At the center of this site, on an exposed β-strand of the target, sits a phenylalanine: a broad, greasy, aromatic surface with polar and charged residues around it. It belongs to a bacterial DUF3870 domain-containing protein. The binder is a minibinder of 81 residues, and it meets the site mainly through its first and fourth helices.

Target sequence: MYDKDTVYIVGHGRTSSDNAITHHYKIFFISFVVKIETTEIIDLECSATVDITKKFVHSLFIGKKLGEFDEEIEEEIKRRYFGSSQRAIIVAYKDGVKKFNECKQRYYDQ

Starting binder sequence: SLREMIVQTIEFIRRQVRFLGGNAEPEFQSYKERIRNAQTLEEIRAILLELRAMVANYSQEYVSIANVLLEIVDELIAEQQ

Computed backbone of the complex, before any changes:
């Protein structure tokens, strides 16, 4: 299904509220399929359960590059995703960039 | 809620396993139901340990996800002190 030149990674996003009355966690996961040489995200799925949310998050990342953290992607998330998981999505994206670069390092060191 | 967050996360892992050609649908359904019915954080923790062991058969990525859930539960147990 996916070409041999792709890798699969999962970005983890966890945040917490500093509300003095309540303490709660937001978590979010995004699985990415990424072309190792071009760094292009060719497929992804997030941990949301509502179809329109999954499709919307998919649209934010598909065709983008995971090789480095892109502040324009972060700003687009802030501007367009008003759900309570907004921050967790940004953290999951940042974690995905980190994991992809670790994976890429090992891929080429073989 | 905690239970809803955990069930949502288990569902995500289920979709990944199914997409990759795995067949553990009864196991994932059972974990979700047991989480929904758990009465204590300690019961939830035990279920998550079983989940972690099972998903290790598929990918260390899913073990990592289970570990995130366990960390949250352990923090909440510590806060009950």
């Amino acid at each position: 299904m996916y070409d041999k030149d792709t890798v699969y990674i999962v970005g983890h996003g966890r945040t917490s509220s500093d509300n003095a009355i309540t303490h709660h966690y937001k978590i979010f996961f995004i699985s990415f399929v990424v072309k190792i040489e071009t760094t292009e995200i060719i497929d992804l799925e997030c941990s949301a359960t509502v179809d329109i949310t999954k499709k919307f998050v998919h649209s934010l990342f598909i065709g983008k590059k995971l090789g480095e953290f892109d502040e324009e992607i972060e700003e687009e998330i802030k501007r367009r995703y008003f759900g309570s998981s907004q921050r967790a999505i940004i953290v999951a994206y940042k974690d995905g960039v980190k994991k992809f670069n670790e994976c890429k390092q090992r891929y080429y060191d073989q | 809620s905690l239970r809803e967050m955990i069930v949502q996360t288990i569902e995500f892992i289920r979709r990944q396993v199914r997409f990759l050609g795995g067949n553990a649908e009864p196991e994932f359904q059972s974990y979700k139901e047991r989480i929904r019915n758990a009465q204590t954080l300690e019961e939830i923790r035990a279920i998550l340990l079983e989940l972690r062991a099972m998903v290790a058969n598929y990918s260390q990525e899913y073990v990592s996800i289970a570990n995130v859930l366990l960390e949250i539960v352990d923090e909440l147990i510590a806060e009950q002190q």

The phenylalanine is the target's Phe29. In the starting design, the binder's Thr9 and Phe12 (helix 1) and Ile65 (helix 4) all rested against it. To one side lay the target's Glu45, Cys46 and Ser47; to the other, its Arg14 and Tyr25; and its Tyr8 and Val10 faced the start of helix 4.

Every structure and ranking below is a computer model's opinion of the interface, not a laboratory measurement. Whether any of these designs binds in reality is unknown. Each mutant was compared with the working design, meaning the best one so far, and replaced it only if it ranked better.

## R15L

The first mutant carried one substitution in helix 1 of the binder, R15L, and it ranked worse than the starting design. Arg15 had formed a salt bridge with the target's Glu45 and hydrogen bonds to the backbone of Cys46 and Ala48, despite lying near the like-charged Lys54. Leu15 made only slight contact with Glu45 and Lys54. Two neighboring hydrogen bonds also vanished, from Gln8 to the backbone of Ser47 and from Gln16 to Glu45. The likely reason is that leucine has no charge to offer an acidic residue. The starting design remained the working design.

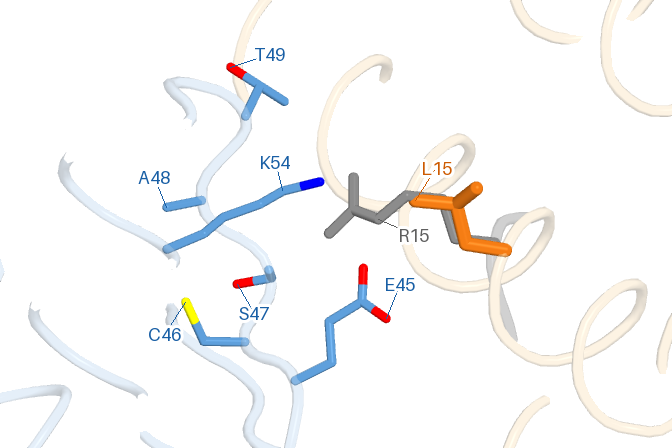
Close-up of R15L, with the old side chain in gray, the new one in orange, and the target's Glu45, Cys46, Ser47, Ala48, Thr49 and Lys54 in blue. Only one of the repeated predictions is pictured each time, with dashes for its possible hydrogen bonds; only those that persist from model to model count as bonds in the text.

## V68A

This substitution, V68A, trimmed a side chain in helix 4, and the mutant ranked better. Val68 had only grazed the target's His12, Arg14 and Phe29, and Ala68 touched His12, Ile27 and Phe29 just as lightly. The clearer changes were nearby: Glu61 now packed on Tyr8 and hydrogen-bonded to the backbone of Val10, and Ser64 hydrogen-bonded to His12, while Arg15 lost its packing on Glu45 but kept its salt bridge. Perhaps the smaller side chain let its neighbors settle closer, though the contacts do not prove it. V68A was carried forward.

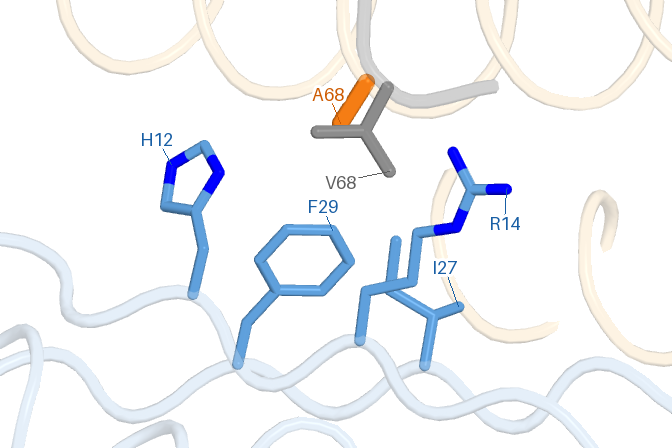
Close-up of V68A with the target's His12, Arg14, Ile27 and Phe29.

## F12Q

With F12Q, in helix 1, the mutant was predicted to bind far worse. In the working design, Phe12 packed on the target's Phe29, Cys46 and Ser47. The model could not place Gln12 with any confidence, so no new contacts can be claimed for it. A polar side chain probably suits this greasy spot poorly. The working design was unchanged.

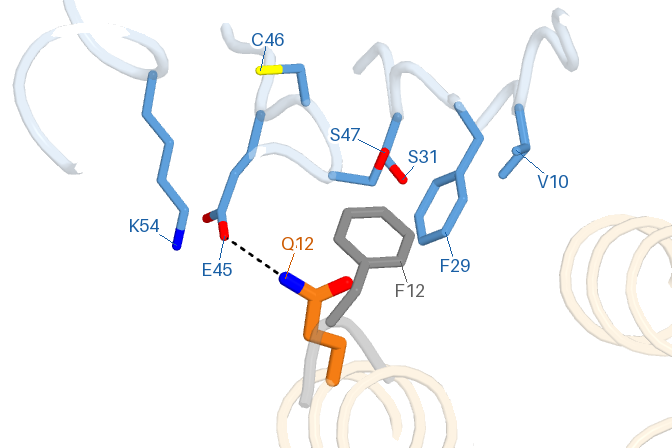
Close-up of F12Q with the target's Val10, Phe29, Ser31, Glu45, Cys46, Ser47 and Lys54.

## Y62H

The substitution Y62H, near the start of helix 4, had a positive predicted effect: the mutant ranked better. Tyr62 had packed on the target's Tyr8 and hydrogen-bonded to it, and His62 did both as well. Histidine is smaller than tyrosine but still aromatic and polar, which may be why it could take over the role. Elsewhere, Leu2 and Met5 gained packing on Tyr25, and Leu20 on Tyr8, while Glu75 lost its hydrogen bond to Tyr25. Y62H joined V68A in the working design.

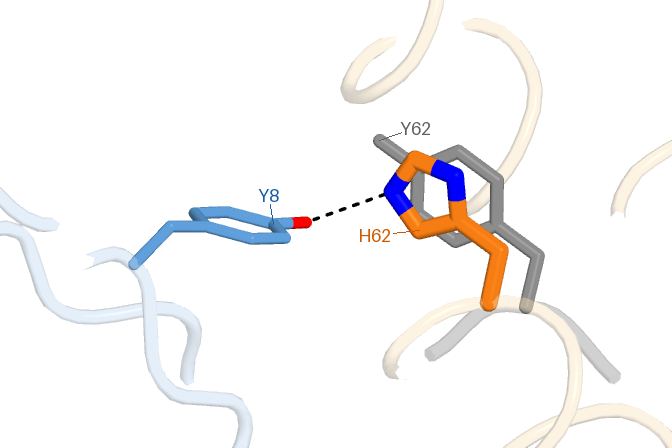
Close-up of Y62H with the target's Tyr8.

## R15K

R15K kept a positive charge at position 15, yet the mutant ranked far worse. Arg15 had held a salt bridge with the target's Glu45 and hydrogen bonds to the backbone of Cys46 and Ala48. Lys15 was left with none of these, only its closeness to the like-charged Lys54. Gln16 also lost its hydrogen bond to Glu45, and Glu61 its salt bridge with Lys99. It seems that positive charge alone is not enough here; arginine's larger polar end can serve several partners at once. The substitution was dropped.

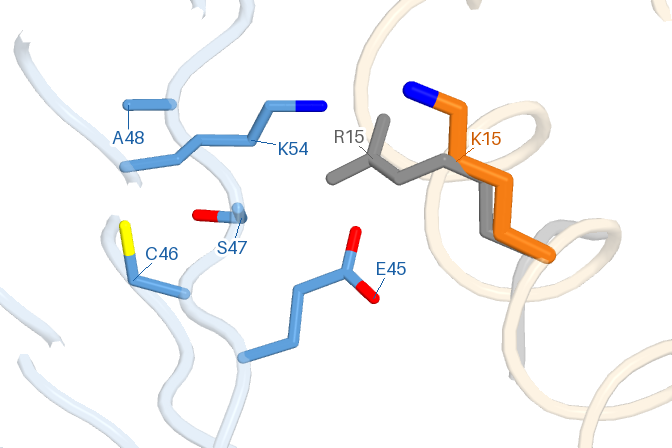
Close-up of R15K with the target's Glu45, Cys46, Ser47, Ala48 and Lys54.

## E79A

E79A, toward the end of helix 4, left the ranking about the same. Glu79 had no lasting contact with the target, and neither did Ala79. A residue that does not engage the target has little to lose there, which would fit the flat result. With no gain to justify it, the substitution was not kept.

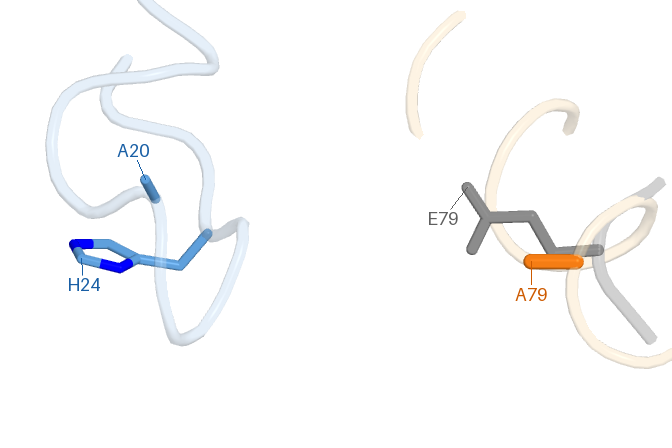
Close-up of E79A with the target's Ala20 and His24.

## R15H and E75K

This mutant combined two substitutions, R15H in helix 1 and E75K in helix 4, and it was predicted to bind worse. His15 kept a hydrogen bond to the target's Glu45, but the salt bridge and the backbone hydrogen bonds of Arg15 were gone. At position 75, a salt bridge with the target's Arg14 gave way to a lysine close to that same arginine, two positive charges side by side. Glu71 picked up a salt bridge with Arg14, while Ala68 lost its packing on Phe29. Since the changes came together, neither can be blamed alone. The working design stood.

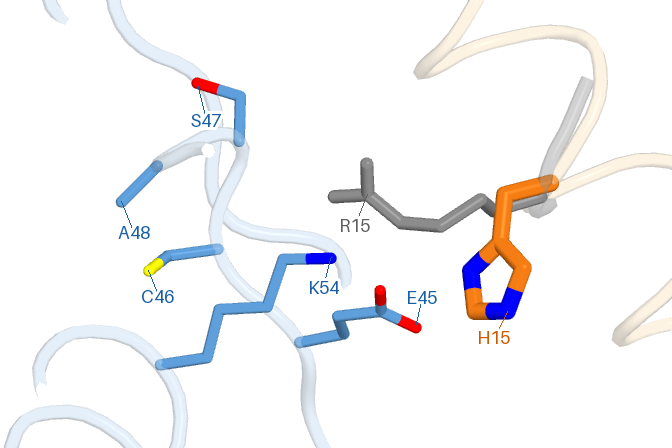
Close-up of R15H from the double mutant, with the target's Glu45, Cys46, Ser47, Ala48 and Lys54.

## F12V

F12V exchanged one hydrophobic side chain for another, and the mutant ranked far worse. The packing of Phe12 on the target's Phe29, Cys46 and Ser47 had no dependable replacement, because the position of Val12 was uncertain in the model. Valine is greasy but much smaller than phenylalanine, so size probably matters here as well as hydrophobicity. Phe12 was retained.

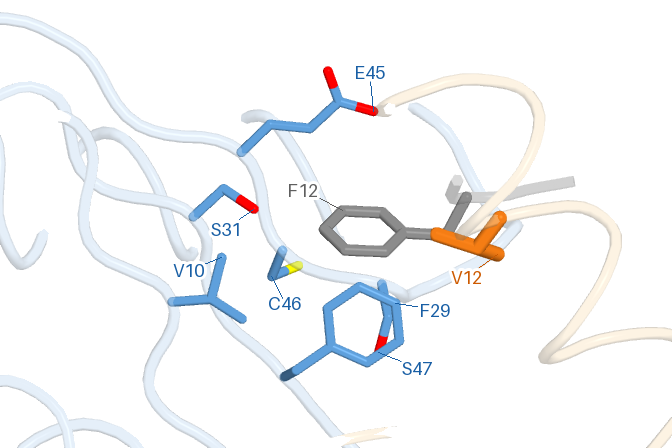
Close-up of F12V with the target's Val10, Phe29, Ser31, Glu45, Cys46 and Ser47.

## Q16G and E61P

Here Q16G in helix 1 was paired with E61P in helix 4, and the predicted effect was negative. Gln16 had hydrogen-bonded to the target's Ser31 and Glu45; Gly16, with no side chain to reach out, only brushed Tyr8. Glu61 had packed on Tyr8, Ile9 and Val10, hydrogen-bonded to the backbone of Val10 and formed a salt bridge with Lys99. Pro61 kept only the packing on Tyr8 and Val10. Phe19 gained packing on Tyr8, and Arg15 lost its hydrogen bond to the backbone of Ala48. The pair does not show which substitution did the harm, and neither was adopted.

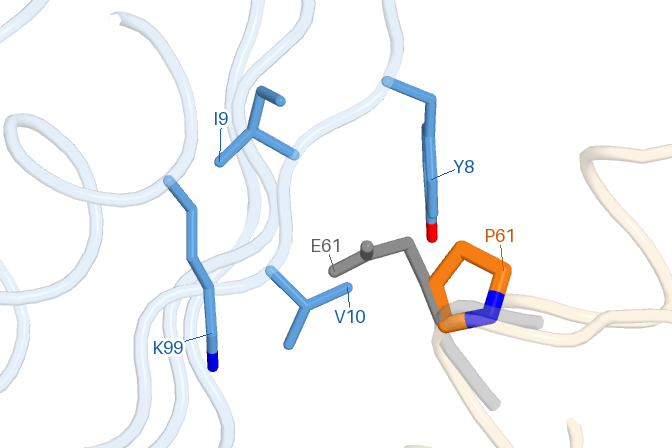
Close-up of E61P from the double mutant, with the target's Tyr8, Ile9, Val10 and Lys99.

## I72T

I72T, in helix 4, made the mutant rank far worse. Ile72 had packed on the target's Arg14, whereas Thr72 packed on Tyr25 instead. Farther away, the salt bridge between Glu61 and Lys99 was lost. Threonine is smaller and more polar than isoleucine, so it may fill this part of the interface less well, but one contact traded for another hardly accounts for so large a drop. Ile72 stayed.

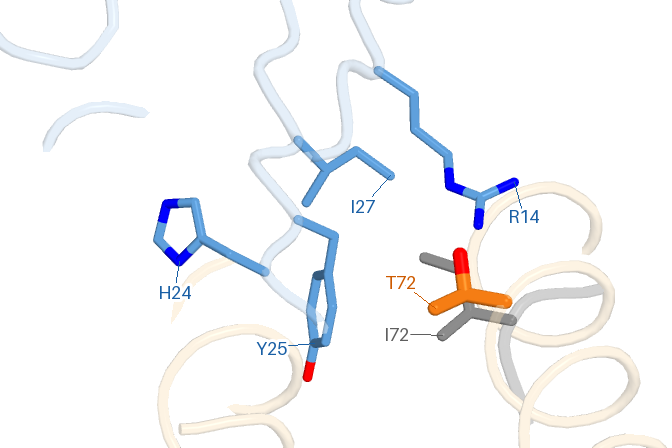
Close-up of I72T with the target's Arg14, His24, Tyr25 and Ile27.

## F12S

F12S placed a small, polar side chain at position 12, and the mutant was predicted to bind far worse. The packing that Phe12 had supplied against Phe29, Cys46 and Ser47 of the target was not reliably replaced, as the model gave no trustworthy placement for Ser12. Serine lacks both the bulk and the greasiness of phenylalanine, a plausible reason for the drop. The working design did not change.

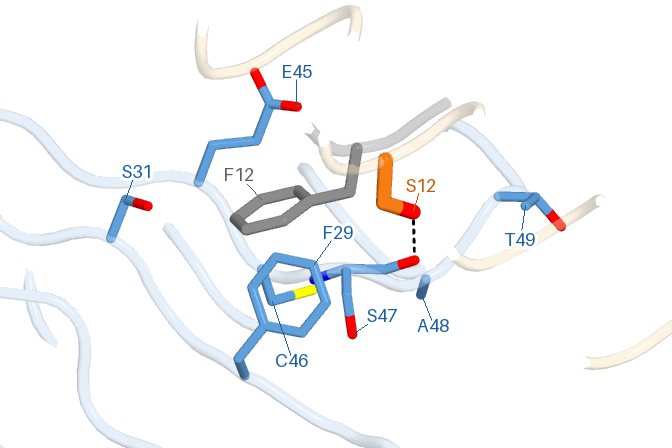
Close-up of F12S with the target's Phe29, Ser31, Glu45, Cys46, Ser47, Ala48 and Thr49.

## E75K

Tested by itself, E75K ranked worse than the working design. Glu75 had formed a salt bridge with the target's Arg14; Lys75 settled into no lasting contact. Glu71 again took up a salt bridge with Arg14, and Ala68 again lost its packing on Phe29. A positive side chain cannot pair with an arginine, which probably counts against it. The lysine was therefore unfavorable without any change at position 15, although the separate effect of R15H remained unknown. Glu75 was kept.

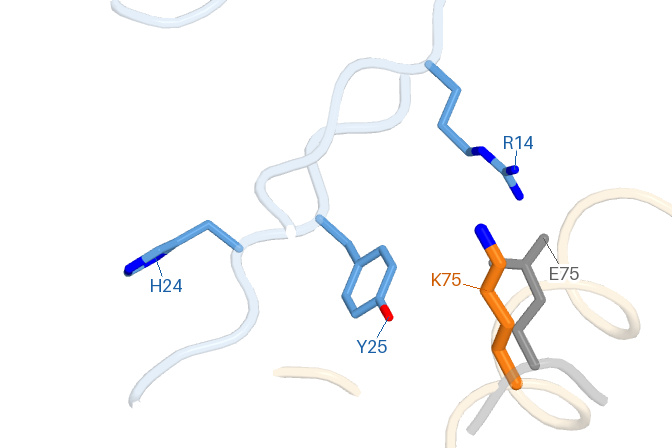
Close-up of E75K with the target's Arg14, His24 and Tyr25.

## E61P

E61P on its own ranked far worse. As in the earlier pair, Pro61 still packed on the target's Tyr8 and Val10 but lost the touch on Ile9, the hydrogen bond to the backbone of Val10 and the salt bridge with Lys99. Gln8 also lost its hydrogen bond to the backbone of Ser47. Proline has no charge to offer Lys99, which may be part of the cause. So E61P was harmful in the model without Q16G. Why the pair fell less far is not explained by the contacts. Glu61 remained in place.

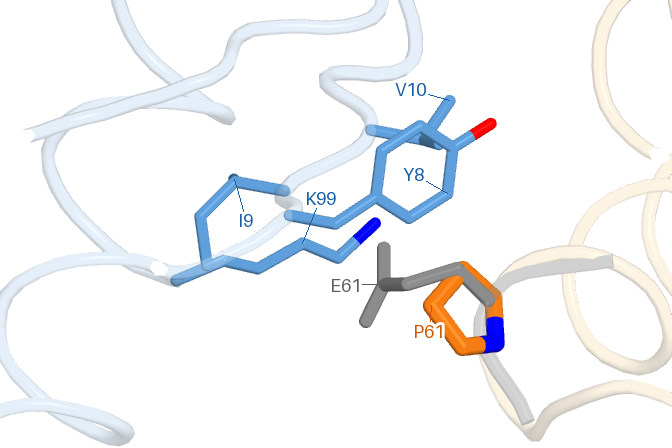
Close-up of E61P with the target's Tyr8, Ile9, Val10 and Lys99.

## E75W

E75W introduced a large aromatic side chain in helix 4, and its predicted effect was strongly negative. The salt bridge from Glu75 to the target's Arg14 was replaced by packing of Trp75 on His23 and Tyr25. Glu71 did form a salt bridge with Arg14, but Leu2 and Met5 lost their packing on Tyr25, and Glu61 its salt bridge with Lys99. The bulky tryptophan may have displaced its neighbors around Tyr25. The substitution was rejected.

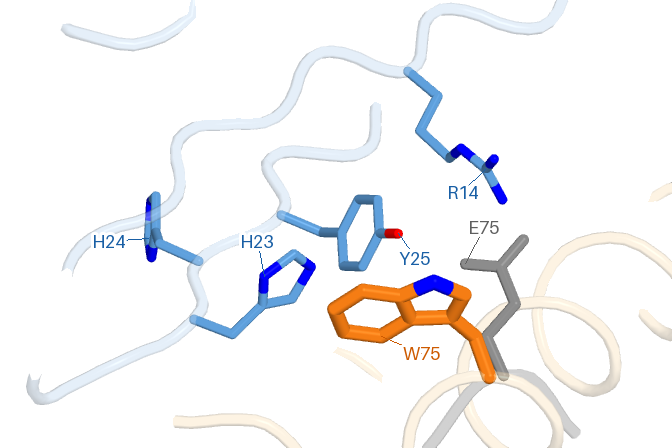
Close-up of E75W with the target's Arg14, His23, His24 and Tyr25.

## F12Y and L20S

Two helix 1 substitutions, F12Y and L20S, were made together, and this mutant ranked far worse. Phe12 had packed on the target's Phe29, Cys46 and Ser47, and Leu20 on its Tyr8. Neither Tyr12 nor Ser20 was placed with confidence. Both substitutions add polarity where a greasy side chain had been, which may have hurt, but the result cannot be divided between them. Neither went forward.

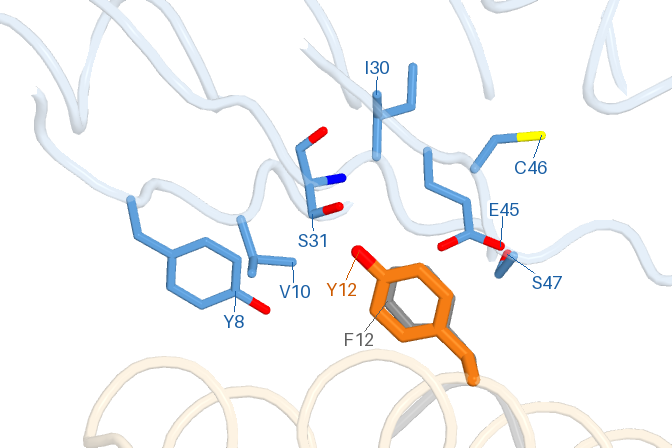
Close-up of F12Y from the double mutant, laid onto the earlier design's pose, with the target's Tyr8, Val10, Ile30, Ser31, Glu45, Cys46 and Ser47.

## E61F

E61F was predicted to bind far worse. Glu61 had combined packing on the target's Tyr8, Ile9 and Val10 with a hydrogen bond to the backbone of Val10 and a salt bridge with Lys99. For Phe61 the model offered no settled position. Phenylalanine brings greasy bulk but no charge, so it could not have replaced the salt bridge. Glutamate was kept at position 61.

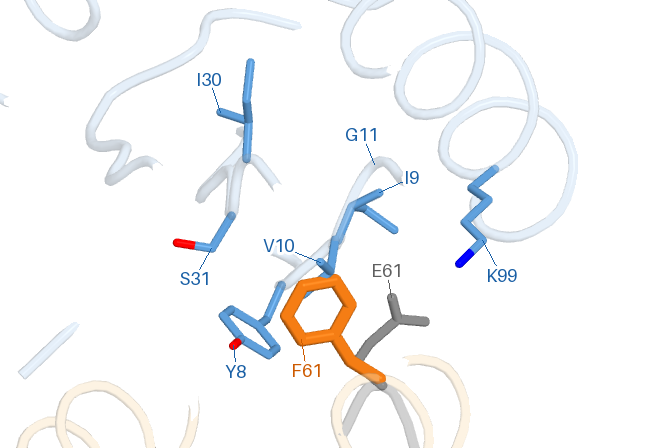
Close-up of E61F, laid onto the earlier design's pose, with the target's Tyr8, Ile9, Val10, Gly11, Ile30, Ser31 and Lys99.

## F19R and S59R

This mutant paired F19R in helix 1 with S59R in the loop before helix 4, and it ranked better. Phe19 had packed on the target's Tyr2; Arg19 instead formed salt bridges with Asp43 and Glu45 and packed on Glu45. Ser59 had only skimmed Tyr8, while Arg59 packed on it. Phe12 and Gln16 gained packing on Ser31, and Leu20 on Tyr2. Glu61, however, gave up its contact with Ile9, its hydrogen bond to the backbone of Val10 and its salt bridge with Lys99. A positive charge facing two acidic residues is a sensible reason for a gain, but the two arginines were never separated, so the credit is shared. Both were carried forward.

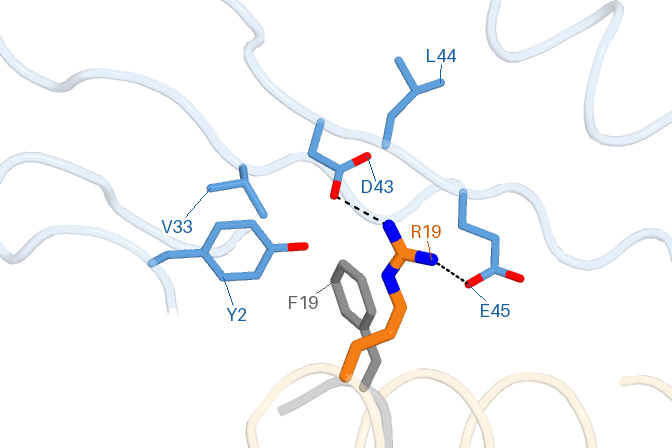
Close-up of F19R from the double mutant, with the target's Tyr2, Val33, Asp43, Leu44 and Glu45.

## F12E

F12E put a negative charge at position 12, and the mutant ranked far worse. Phe12 now packed on the target's Phe29, Ser31, Cys46 and Ser47, but Glu12 could not be positioned dependably. A charged side chain is probably a poor match for a spot that had held a greasy ring. The working design was untouched.

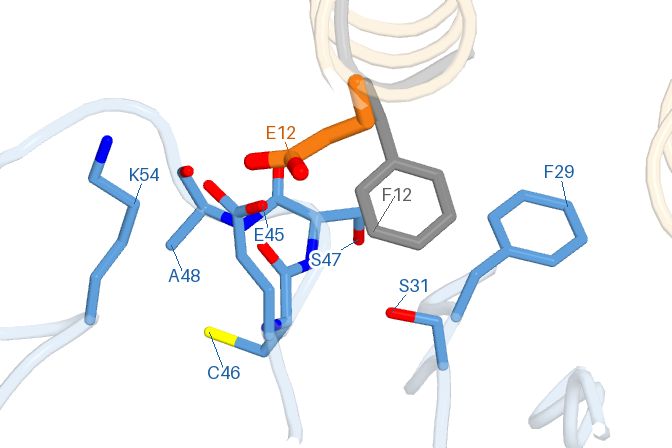
Close-up of F12E, laid onto the earlier design's pose, with the target's Phe29, Ser31, Glu45, Cys46, Ser47, Ala48 and Lys54.

## M5I

With M5I, near the start of helix 1, the mutant was predicted to bind worse. Met5 had packed on the target's Tyr25 and Ile27, and Ile5 barely reached either. Arg19 gained packing on Tyr2, but Ser64 lost its hydrogen bond to His12, and Ile72 its packing on Ile27. Both side chains are hydrophobic, so the shorter reach of isoleucine is the likelier problem. Met5 was kept.

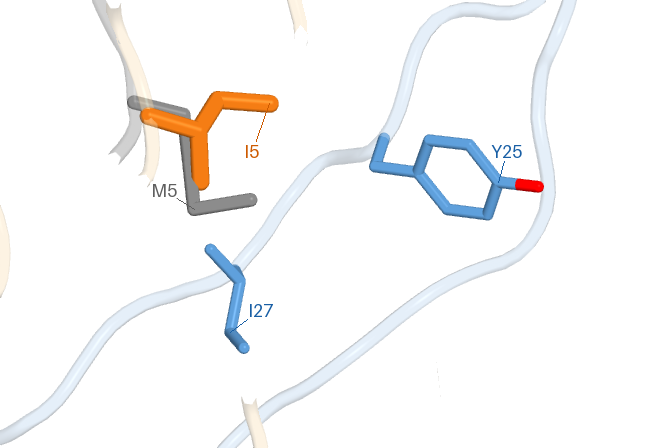
Close-up of M5I with the target's Tyr25 and Ile27.

## The best design

The best design overall was the F19R and S59R mutant, which also carried V68A and Y62H. It ranked far better than the starting design, and the model was confident of its interface.

Final binder sequence: SLREMIVQTIEFIRRQVRRLGGNAEPEFQSYKERIRNAQTLEEIRAILLELRAMVANYRQEHVSIANALLEIVDELIAEQQ

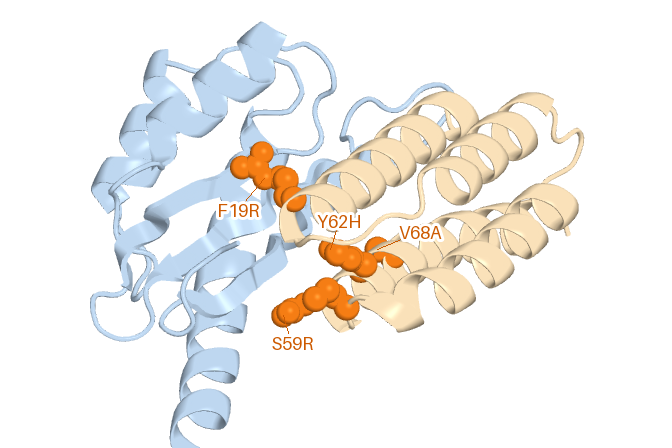
The whole final complex, with the target in pale blue, the binder in pale orange, and the side chains that differ from the start as orange spheres.

## What this target wants from a binder

The predictions favor a large, greasy aromatic side chain at position 12, against the target's Phe29, Cys46 and Ser47. Glutamine, valine, serine and glutamate all ranked far worse there; tyrosine did too, but only alongside L20S.

Position 15 favors arginine, which reaches Glu45 and the backbone of Cys46 and Ala48 together. Leucine and lysine both ranked worse, lysine by more, while histidine was tried only with E75K. Arginines at positions 19 and 59 are favored as a pair, facing Asp43 and Glu45 and packing on Tyr8.

In helix 4, position 75 favors a negative charge near the target's Arg14; lysine and tryptophan are best avoided. Position 72 favors isoleucine over threonine, and position 5, in helix 1, the longer methionine over isoleucine. Small alanine suits position 68, and histidine suits position 62, beside Tyr8.

Glutamate is the safest choice at position 61, since proline and phenylalanine fared badly. The reason is less certain, because the best design lost that residue's salt bridge and still ranked better. Position 79 appears free to vary, at least to alanine. The broad lesson is to keep greasy bulk over Phe29, set charges opposite their partners, and avoid polar or undersized replacements at the center.